Replacements in a minibinder against a Bacillales sigma factor

The starting design was a 63-residue minibinder lying against helices of a Bacillales sigma factor, possibly a single domain of it. All structures and binding effects here were computed, not measured.

Target: MDNDILVKKAQKGDGEAFIQLIRQYELILYRTAKQLGLKDEDIADLLQETVMTAFEKVNTLKKGQYFNTWICRILLNNCYRFMKKNKPLATMDETVLNNLSHQDFLTLELDEALTV

Starting binder: MNREFEKFLTGLELAAEFLETGDASELLDFWRNNLSPKSKRLVERLMRSSGIKFEDFERKVSR

The predicted pose of the binder on its target:
């Protein structure tokens, strides 16, 4: 499937093309959130927020071939914000905080994939 | 895969069909029986950003 064609259609408001893109990457998105130690109910909420943010911002994506890395960055940002806002540090802090401190490394790699 | 996320994606697919065809029958049935309150708000937000016929749909599901 040619992501560049689907991204261009989604950028023109084609909702079916956008959802087709999302279904290609839903397993990757789920695995990414799961690796951060999030519970399945929180993952569902964060994936839904990620999809909505991606829909609203898909026009900013310069090259459709990078859709995967781009939407993963949105997901990681949402997960990071959720972990900082919504958990008691005393009950989840060591495992979750270790994962959060590694996100700068992952975000840097995604930024490099998107800048060329 | 997460069952709530799959229901959300199905709801978005049916909303896209509604926006293209004008026929909300399948979306209304799925909406009433399967979508959580959070998913309903997100699908509603997507339909509003697409600018099409949401008021007709809203009348049919609001009681």
């Amino acid at each position: 499937m040619d992501n560049d064609i689907l991204v261009k259609k989604a950028q023109k408001g084609d909702g079916e093309a956008f959802i087709q893109l999302i279904r290609q990457y839903e397993l990757i998105l789920y695995r990414t959130a799961k690796q951060l130690g999030l519970k399945d109910e929180d993952i569902a909420d964060l994936l839904q927020e990620t999809v909505m943010t991606a829909f609203e911002k898909v026009n900013t994506l310069k090259k459709g071939q990078y859709f995967n890395t781009w939407i993963c960055r949105i997901l990681l940002n949402n997960c990071y914000r959720f972990m900082k806002k919504n958990k008691p540090l005393a009950t989840m802090d060591e495992t979750v905080l270790n994962n959060l401190s590694h996100q700068d490394f992952l975000t840097l790699e995604l930024d490099e994939a998107l800048t060329v | 895969m997460n069952r709530e996320f799959e229901k959300f994606l199905t709801g978005l697919e049916l909303a896209a069909e509604f926006l293209e065809t004008g026929d909300a029958s399948e979306l209304l049935d799925f909406w009433r029986n399967n979508l959580s309150p959070k998913s309903k708000r997100l699908v509603e937000r997507l339909m509003r950003s697409s600018g099409i016929k949401f008021e007709d749909f809203e009348r049919k599901v609001s009681r």

On binder helix 1, Phe5 and Phe8 sat against target Gln48 and Val51, Leu9 against target Ile22 and Arg23, and Leu12 against target Ile19. Binder Glu6 and Glu13 formed salt bridges with target Arg23. From helix 3, binder Leu42, Arg45 and Leu46 gathered around target Met52. Below, residues belong to the binder unless marked as the target's, and each trial began from the working design, the best one up to that point.

Let's talk about p.Leu9Asp/p.Glu20Asp/p.Leu42Glu. It hurt predicted binding badly, and no reliable complex emerged. Leu9 had covered target Ile22 and Leu42 target Met52, so putting carboxylates against those greasy side chains was a likely cause.

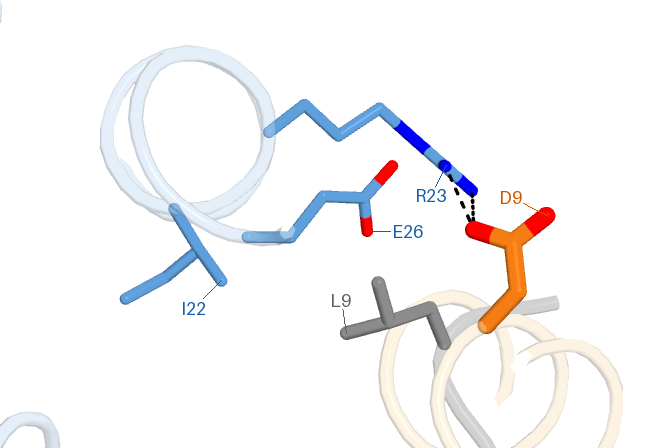
The site of p.Leu9Asp, with the old side chain gray, the new one orange, and target Ile22, Arg23 and Glu26 blue. Here and below, any dashes link polar atoms that lie close in one sampled model; some don't hold up in repeat predictions, and the text doesn't count them.

p.Phe8Gln/p.Ala16Lys/p.Leu42Ser: a far worse predicted binder. It could not be placed with confidence. Glutamine and serine were presumably poor substitutes for the nonpolar cover that Phe8 and Leu42 had given the patch around target Val51 and Met52.

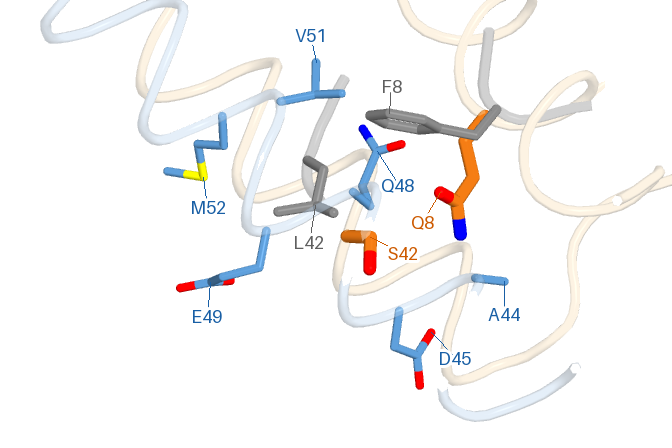
p.Phe8Gln/p.Leu42Ser near target Gln48, Val51 and Met52.

With p.Glu6Asp/p.Glu20Lys/p.Ser39Asn, affinity was expected to stay put. Asp6 kept the salt bridge to target Arg23, and Asn39 the hydrogen bond to target Gln48. Lys20 turned a repulsion with target Glu16 into a salt bridge, yet the set brought no net gain and was not kept.

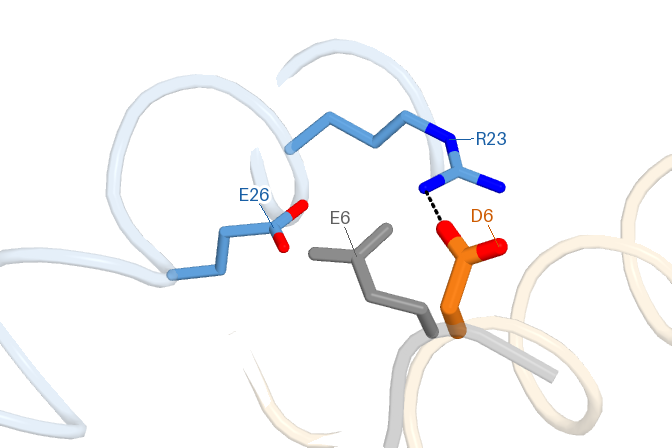
p.Glu6Asp beside target Arg23 and Glu26.

I'd call p.Glu6Gln/p.Phe8Gln a heavy loser for modelled binding. No dependable pose remained to inspect. The pair removed both a charge facing target Arg23 and the ring covering target Val51 and Met52, and either loss could have contributed.

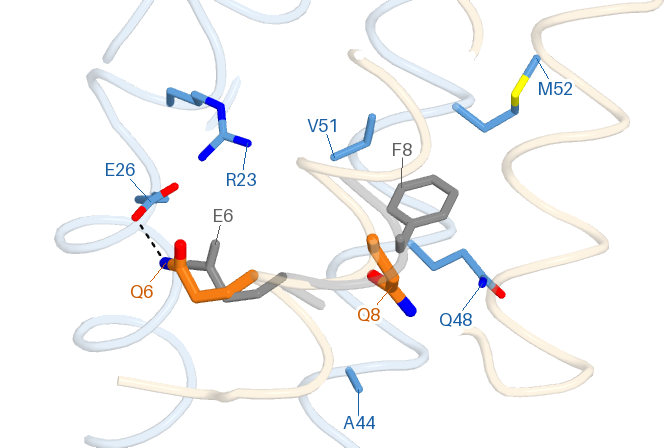
p.Glu6Gln/p.Phe8Gln with target Arg23, Glu26, Val51 and Met52.

Relative to the working design, p.Glu4Arg/p.Glu20Asp seemed to leave predicted complex formation unaffected. Glu4 had only grazed the target, whereas Arg4 paired with target Asp45 and hydrogen-bonded to the backbone of target Glu41. Asp20 still faced the like charge of target Glu16. Water competes for polar contacts, which may explain why the starting design held its place.

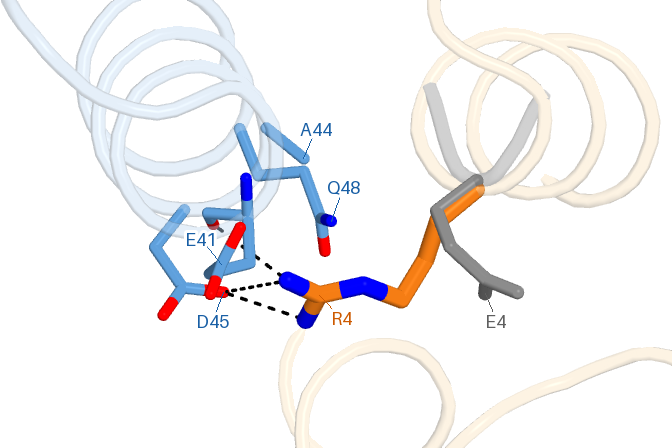
p.Glu4Arg among target Glu41, Ala44, Asp45 and Gln48.

Logged p.Met1Ser/p.Leu46Phe. Predicted affinity: greatly improved, making this the working design. Met1 had rested on target Glu26, Leu27 and Tyr30, while Ser1 hydrogen-bonded to that glutamate. Leu46 had touched target Met52 and Phe55, and Phe46 settled against the latter. Ring-to-ring packing was a plausible benefit, but neither replacement was tested alone.

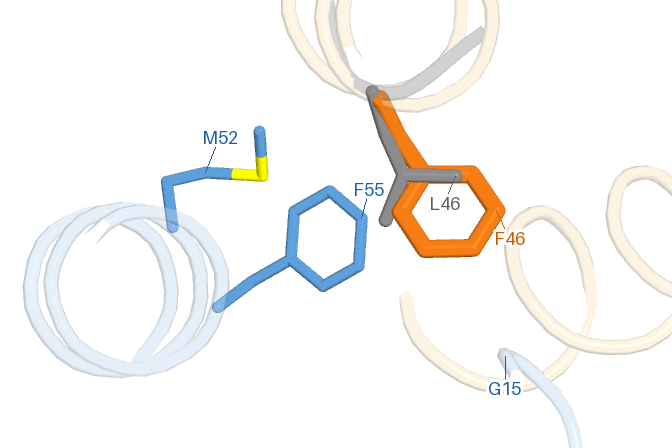
p.Leu46Phe with target Gly15, Met52 and Phe55.

Let's talk about p.Glu17Ala/p.Arg45His. It left computed binding about the same and was not adopted. Ala17 removed a negative charge near target Glu16. His45 stayed on target Met52 but traded the salt bridge with target Glu56 for a hydrogen bond. These effects may have been small, or may have cancelled.

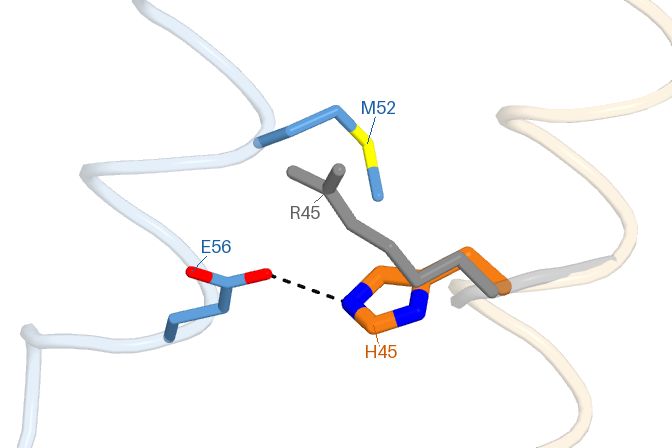
p.Arg45His beside target Met52 and Glu56.

p.Ser1His/p.Glu13Leu/p.Phe46Tyr: a much poorer binder in the prediction. His1 lost the hydrogen bond to target Glu26, and Leu13 gave up target Ile19 and the salt bridge to target Arg23, leaning on target Glu16 instead. Tyr46 still met target Phe55, so the lost polar contacts were suspects, though the added hydroxyl could not be cleared.

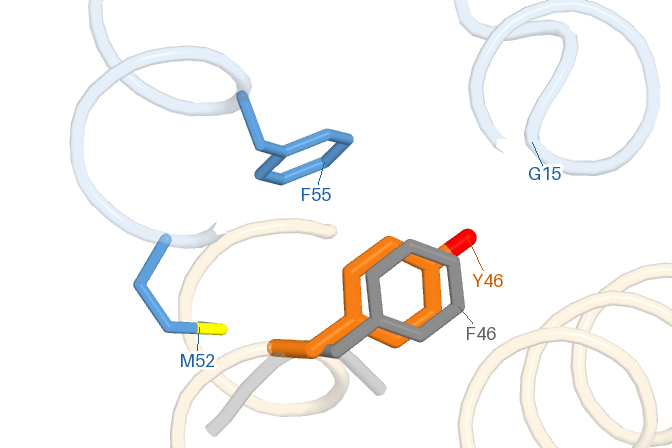
p.Phe46Tyr with target Gly15, Met52 and Phe55.

With p.Glu6Ala/p.Glu13Phe/p.Leu42Lys, affinity was expected to fall sharply. Neither Ala6 nor Phe13 could pair with target Arg23 as the glutamates had. Lys42 retained leucine's contacts with target Gln48 and Met52, but probably paid a price for bringing charge near the methionine.

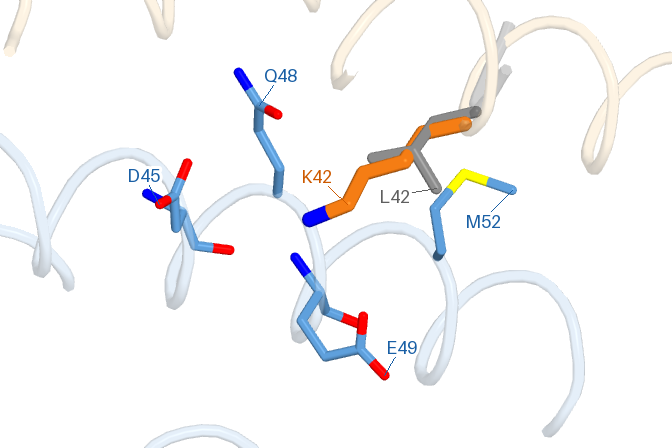
p.Leu42Lys among target Asp45, Gln48, Glu49 and Met52.

I'd call p.Glu4Asp/p.Phe5Met/p.Phe46Asn a big loser for predicted binding. The binder found no convincing position. Since Glu4 had hardly engaged the target, the likelier causes were losing the Phe5 ring from target Leu47 and Val51 and the Phe46 ring from target Phe55.

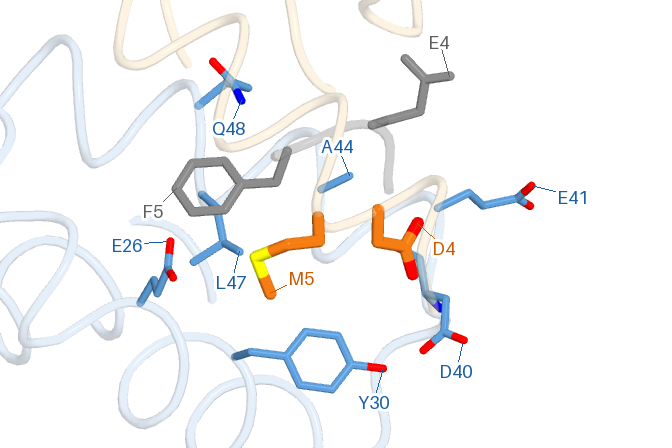
p.Glu4Asp/p.Phe5Met near target Glu26, Ala44, Leu47 and Gln48.

Relative to the working design, p.Glu6Gln/p.Ala16Gly/p.Glu17Leu seemed to disfavor the modelled complex. Gln6 replaced the salt bridge with hydrogen bonds to target Arg23 and Glu26, and Leu17 only brushed target Glu16. Gly16 lost alanine's contact with target Gly15 and Glu16, and may also have loosened the helix.

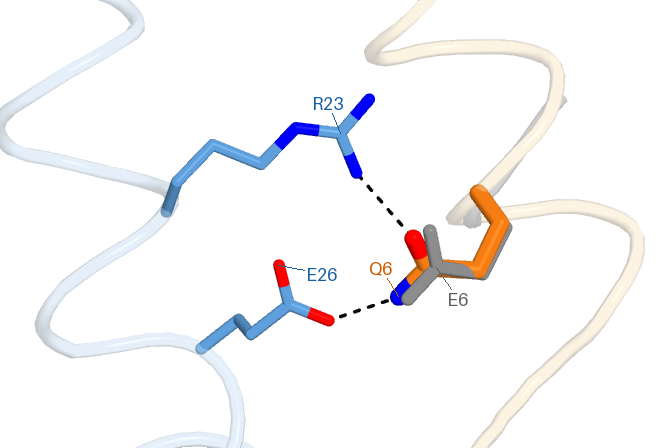
p.Glu6Gln beside target Arg23 and Glu26.

Logged p.Asn2Leu/p.Phe5Leu/p.Ala16Val. Computed affinity: worsened. Leu2 lacked asparagine's hydrogen bond to the backbone of target Asp40, Leu5 no longer reached target Gln48 and Val51, and Val16 touched just target Gly15. The salt bridge from Glu6 to target Arg23 also vanished, suggesting that helix 1 sat less snugly.

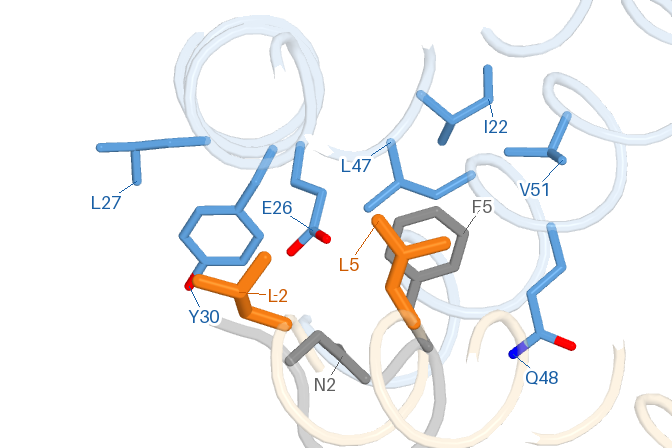
p.Asn2Leu/p.Phe5Leu with target Glu26, Tyr30, Leu47 and Val51.

Let's talk about p.Phe8Tyr/p.Ser49Thr. It hurt modelled binding severely. Tyr8 gained a hydrogen bond to the backbone of target Gln48 but lost contact with target Met52, while Thr49 met target Phe55 more fully than serine had. My guess was that the tyrosine hydroxyl pulled the ring out of its nonpolar seat, although Thr49 could have shared the blame.

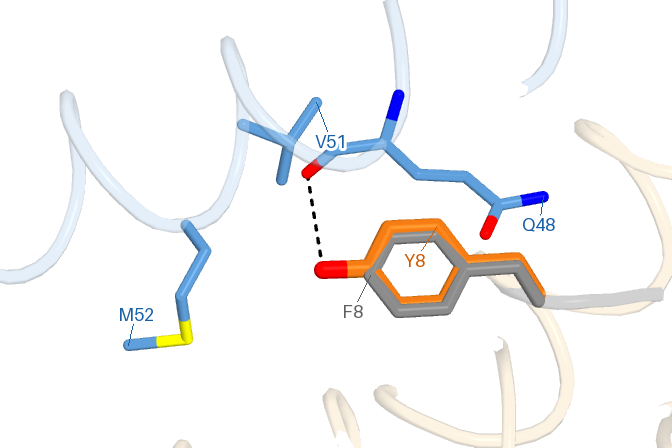
p.Phe8Tyr against target Gln48, Val51 and Met52.

p.Phe8Leu/p.Leu9Met/p.Phe46Thr: a far weaker predicted binder, with no trustworthy pose. Positions 8 and 9 stayed hydrophobic but changed shape, and position 46 lost the ring that had met target Phe55. The smaller side chains at 8 and 46 may have left the interface underfilled.

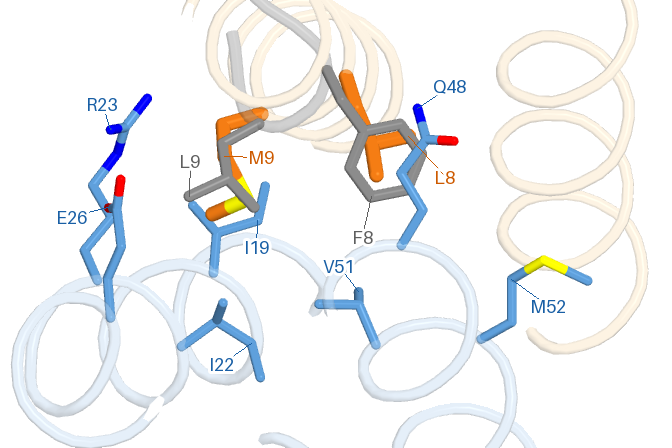
p.Phe8Leu/p.Leu9Met near target Ile22, Arg23, Val51 and Met52.

With p.Leu12Phe/p.Glu20Pro, affinity was expected to decrease. The contacts did not explain this: Phe12 kept target Ile19 and added target Phe18, Met52 and Phe55, while Pro20 removed a like charge near target Glu16. Proline may have disturbed the helix, or the ring may have crowded the interface.

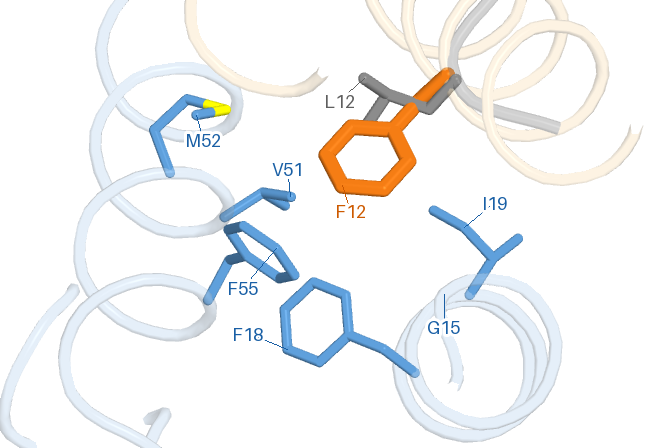
p.Leu12Phe among target Phe18, Ile19, Met52 and Phe55.

I'd call p.Leu9Val/p.Glu13His/p.Arg45Tyr a loser for computed binding. Val9 kept target Ile22 but withdrew from target Arg23, which also lost its salt bridges to binder positions 6 and 13. Tyr45 offered target Glu56 a hydrogen bond in place of a charge. Weaker charge pairing was a reasonable explanation.

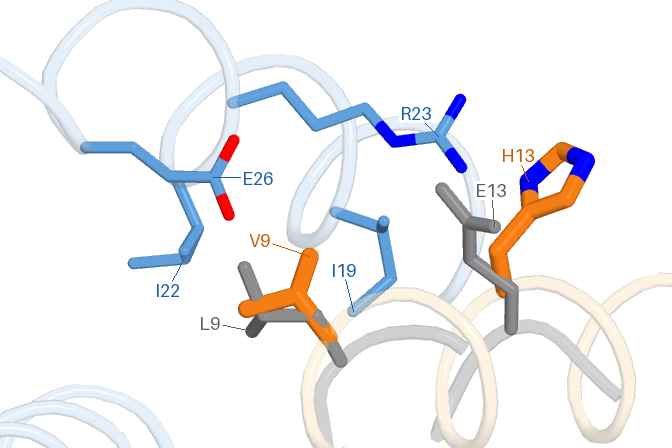
p.Leu9Val/p.Glu13His with target Ile19, Ile22, Arg23 and Glu26.

Relative to the working design, p.Asn2Asp/p.Phe8Arg/p.Arg45Met seemed to strongly disfavor predicted complex formation. Without a credible pose, only the old contacts offered clues. Arg8 would have brought charge to target Val51 and Met52, Asp2 would have approached the acidic target Asp40, and Met45 could not pair with target Glu56.

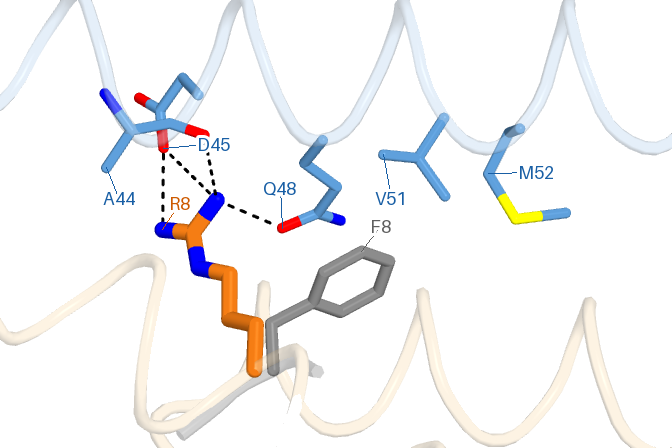
p.Phe8Arg near target Gln48, Val51 and Met52.

Logged p.Thr10Glu/p.Ala16Val/p.Leu42Met. Predicted affinity: improved, and all three were kept. Glu10, like threonine, only skimmed target Arg23, and Val16 kept alanine's partners, target Gly15 and Glu16. Met42 stayed on target Met52 while shifting from target Gln48 to Glu49, and Arg45 gained a salt bridge to that glutamate. Helix 3 may have fitted better, but no single replacement could be credited.

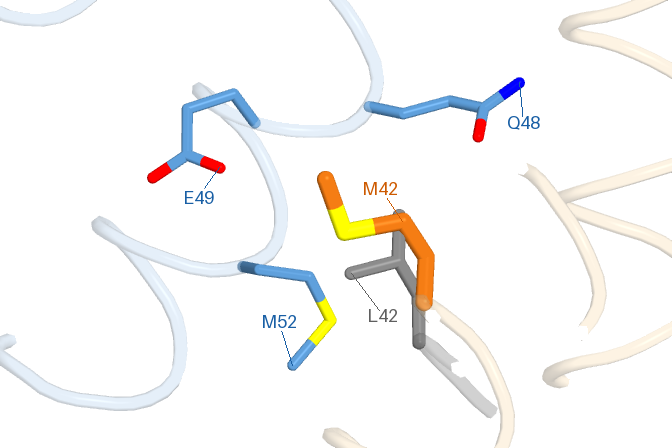
p.Leu42Met beside target Gln48, Glu49 and Met52.

The best design overall carried p.Met1Ser/p.Thr10Glu/p.Ala16Val/p.Leu42Met/p.Leu46Phe. It had a confidently modelled interface and was predicted to bind far better than the start.

Final binder: SNREFEKFLEGLELAVEFLETGDASELLDFWRNNLSPKSKRMVERFMRSSGIKFEDFERKVSR

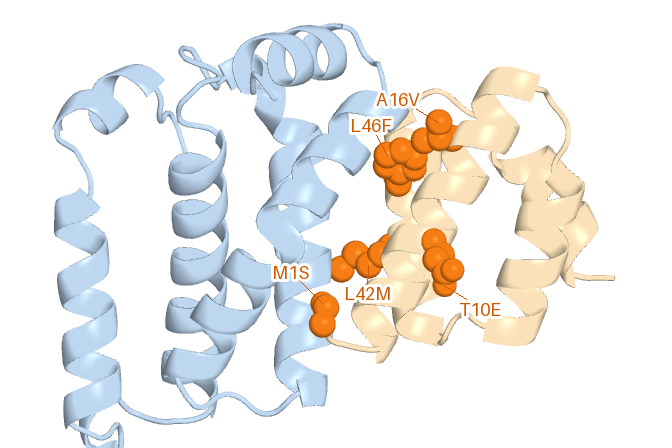
The whole final complex, with the target pale blue, the binder pale orange, and side chains that differ from the start as orange spheres.

The predictions favored a nonpolar center built from Phe5 and Phe8 over target Leu47, Val51 and Met52, Leu9 and Leu12 on target Ile22 and Ile19, and Phe46 on target Phe55 and Met52. Methionine or leucine suited position 42, and alanine or valine position 16. Around that center they favored acids at 6 and 13 for target Arg23, Asn2 for the backbone of target Asp40, and polar partners at 39 and 45 for target Gln48 and Glu56. Ser1 arrived with the largest gain, though its hydrogen bond was not among the final design's main contacts.

Because replacements always came in groups, these preferences remained inferences. New salt bridges from positions 4 and 20 brought no evident benefit. The predictions argued against charged or small polar residues in the center, glycine or proline in helix 1, and leaving target Arg23 unpaired. Every trial that replaced Phe8, even with tyrosine or leucine, fared far worse.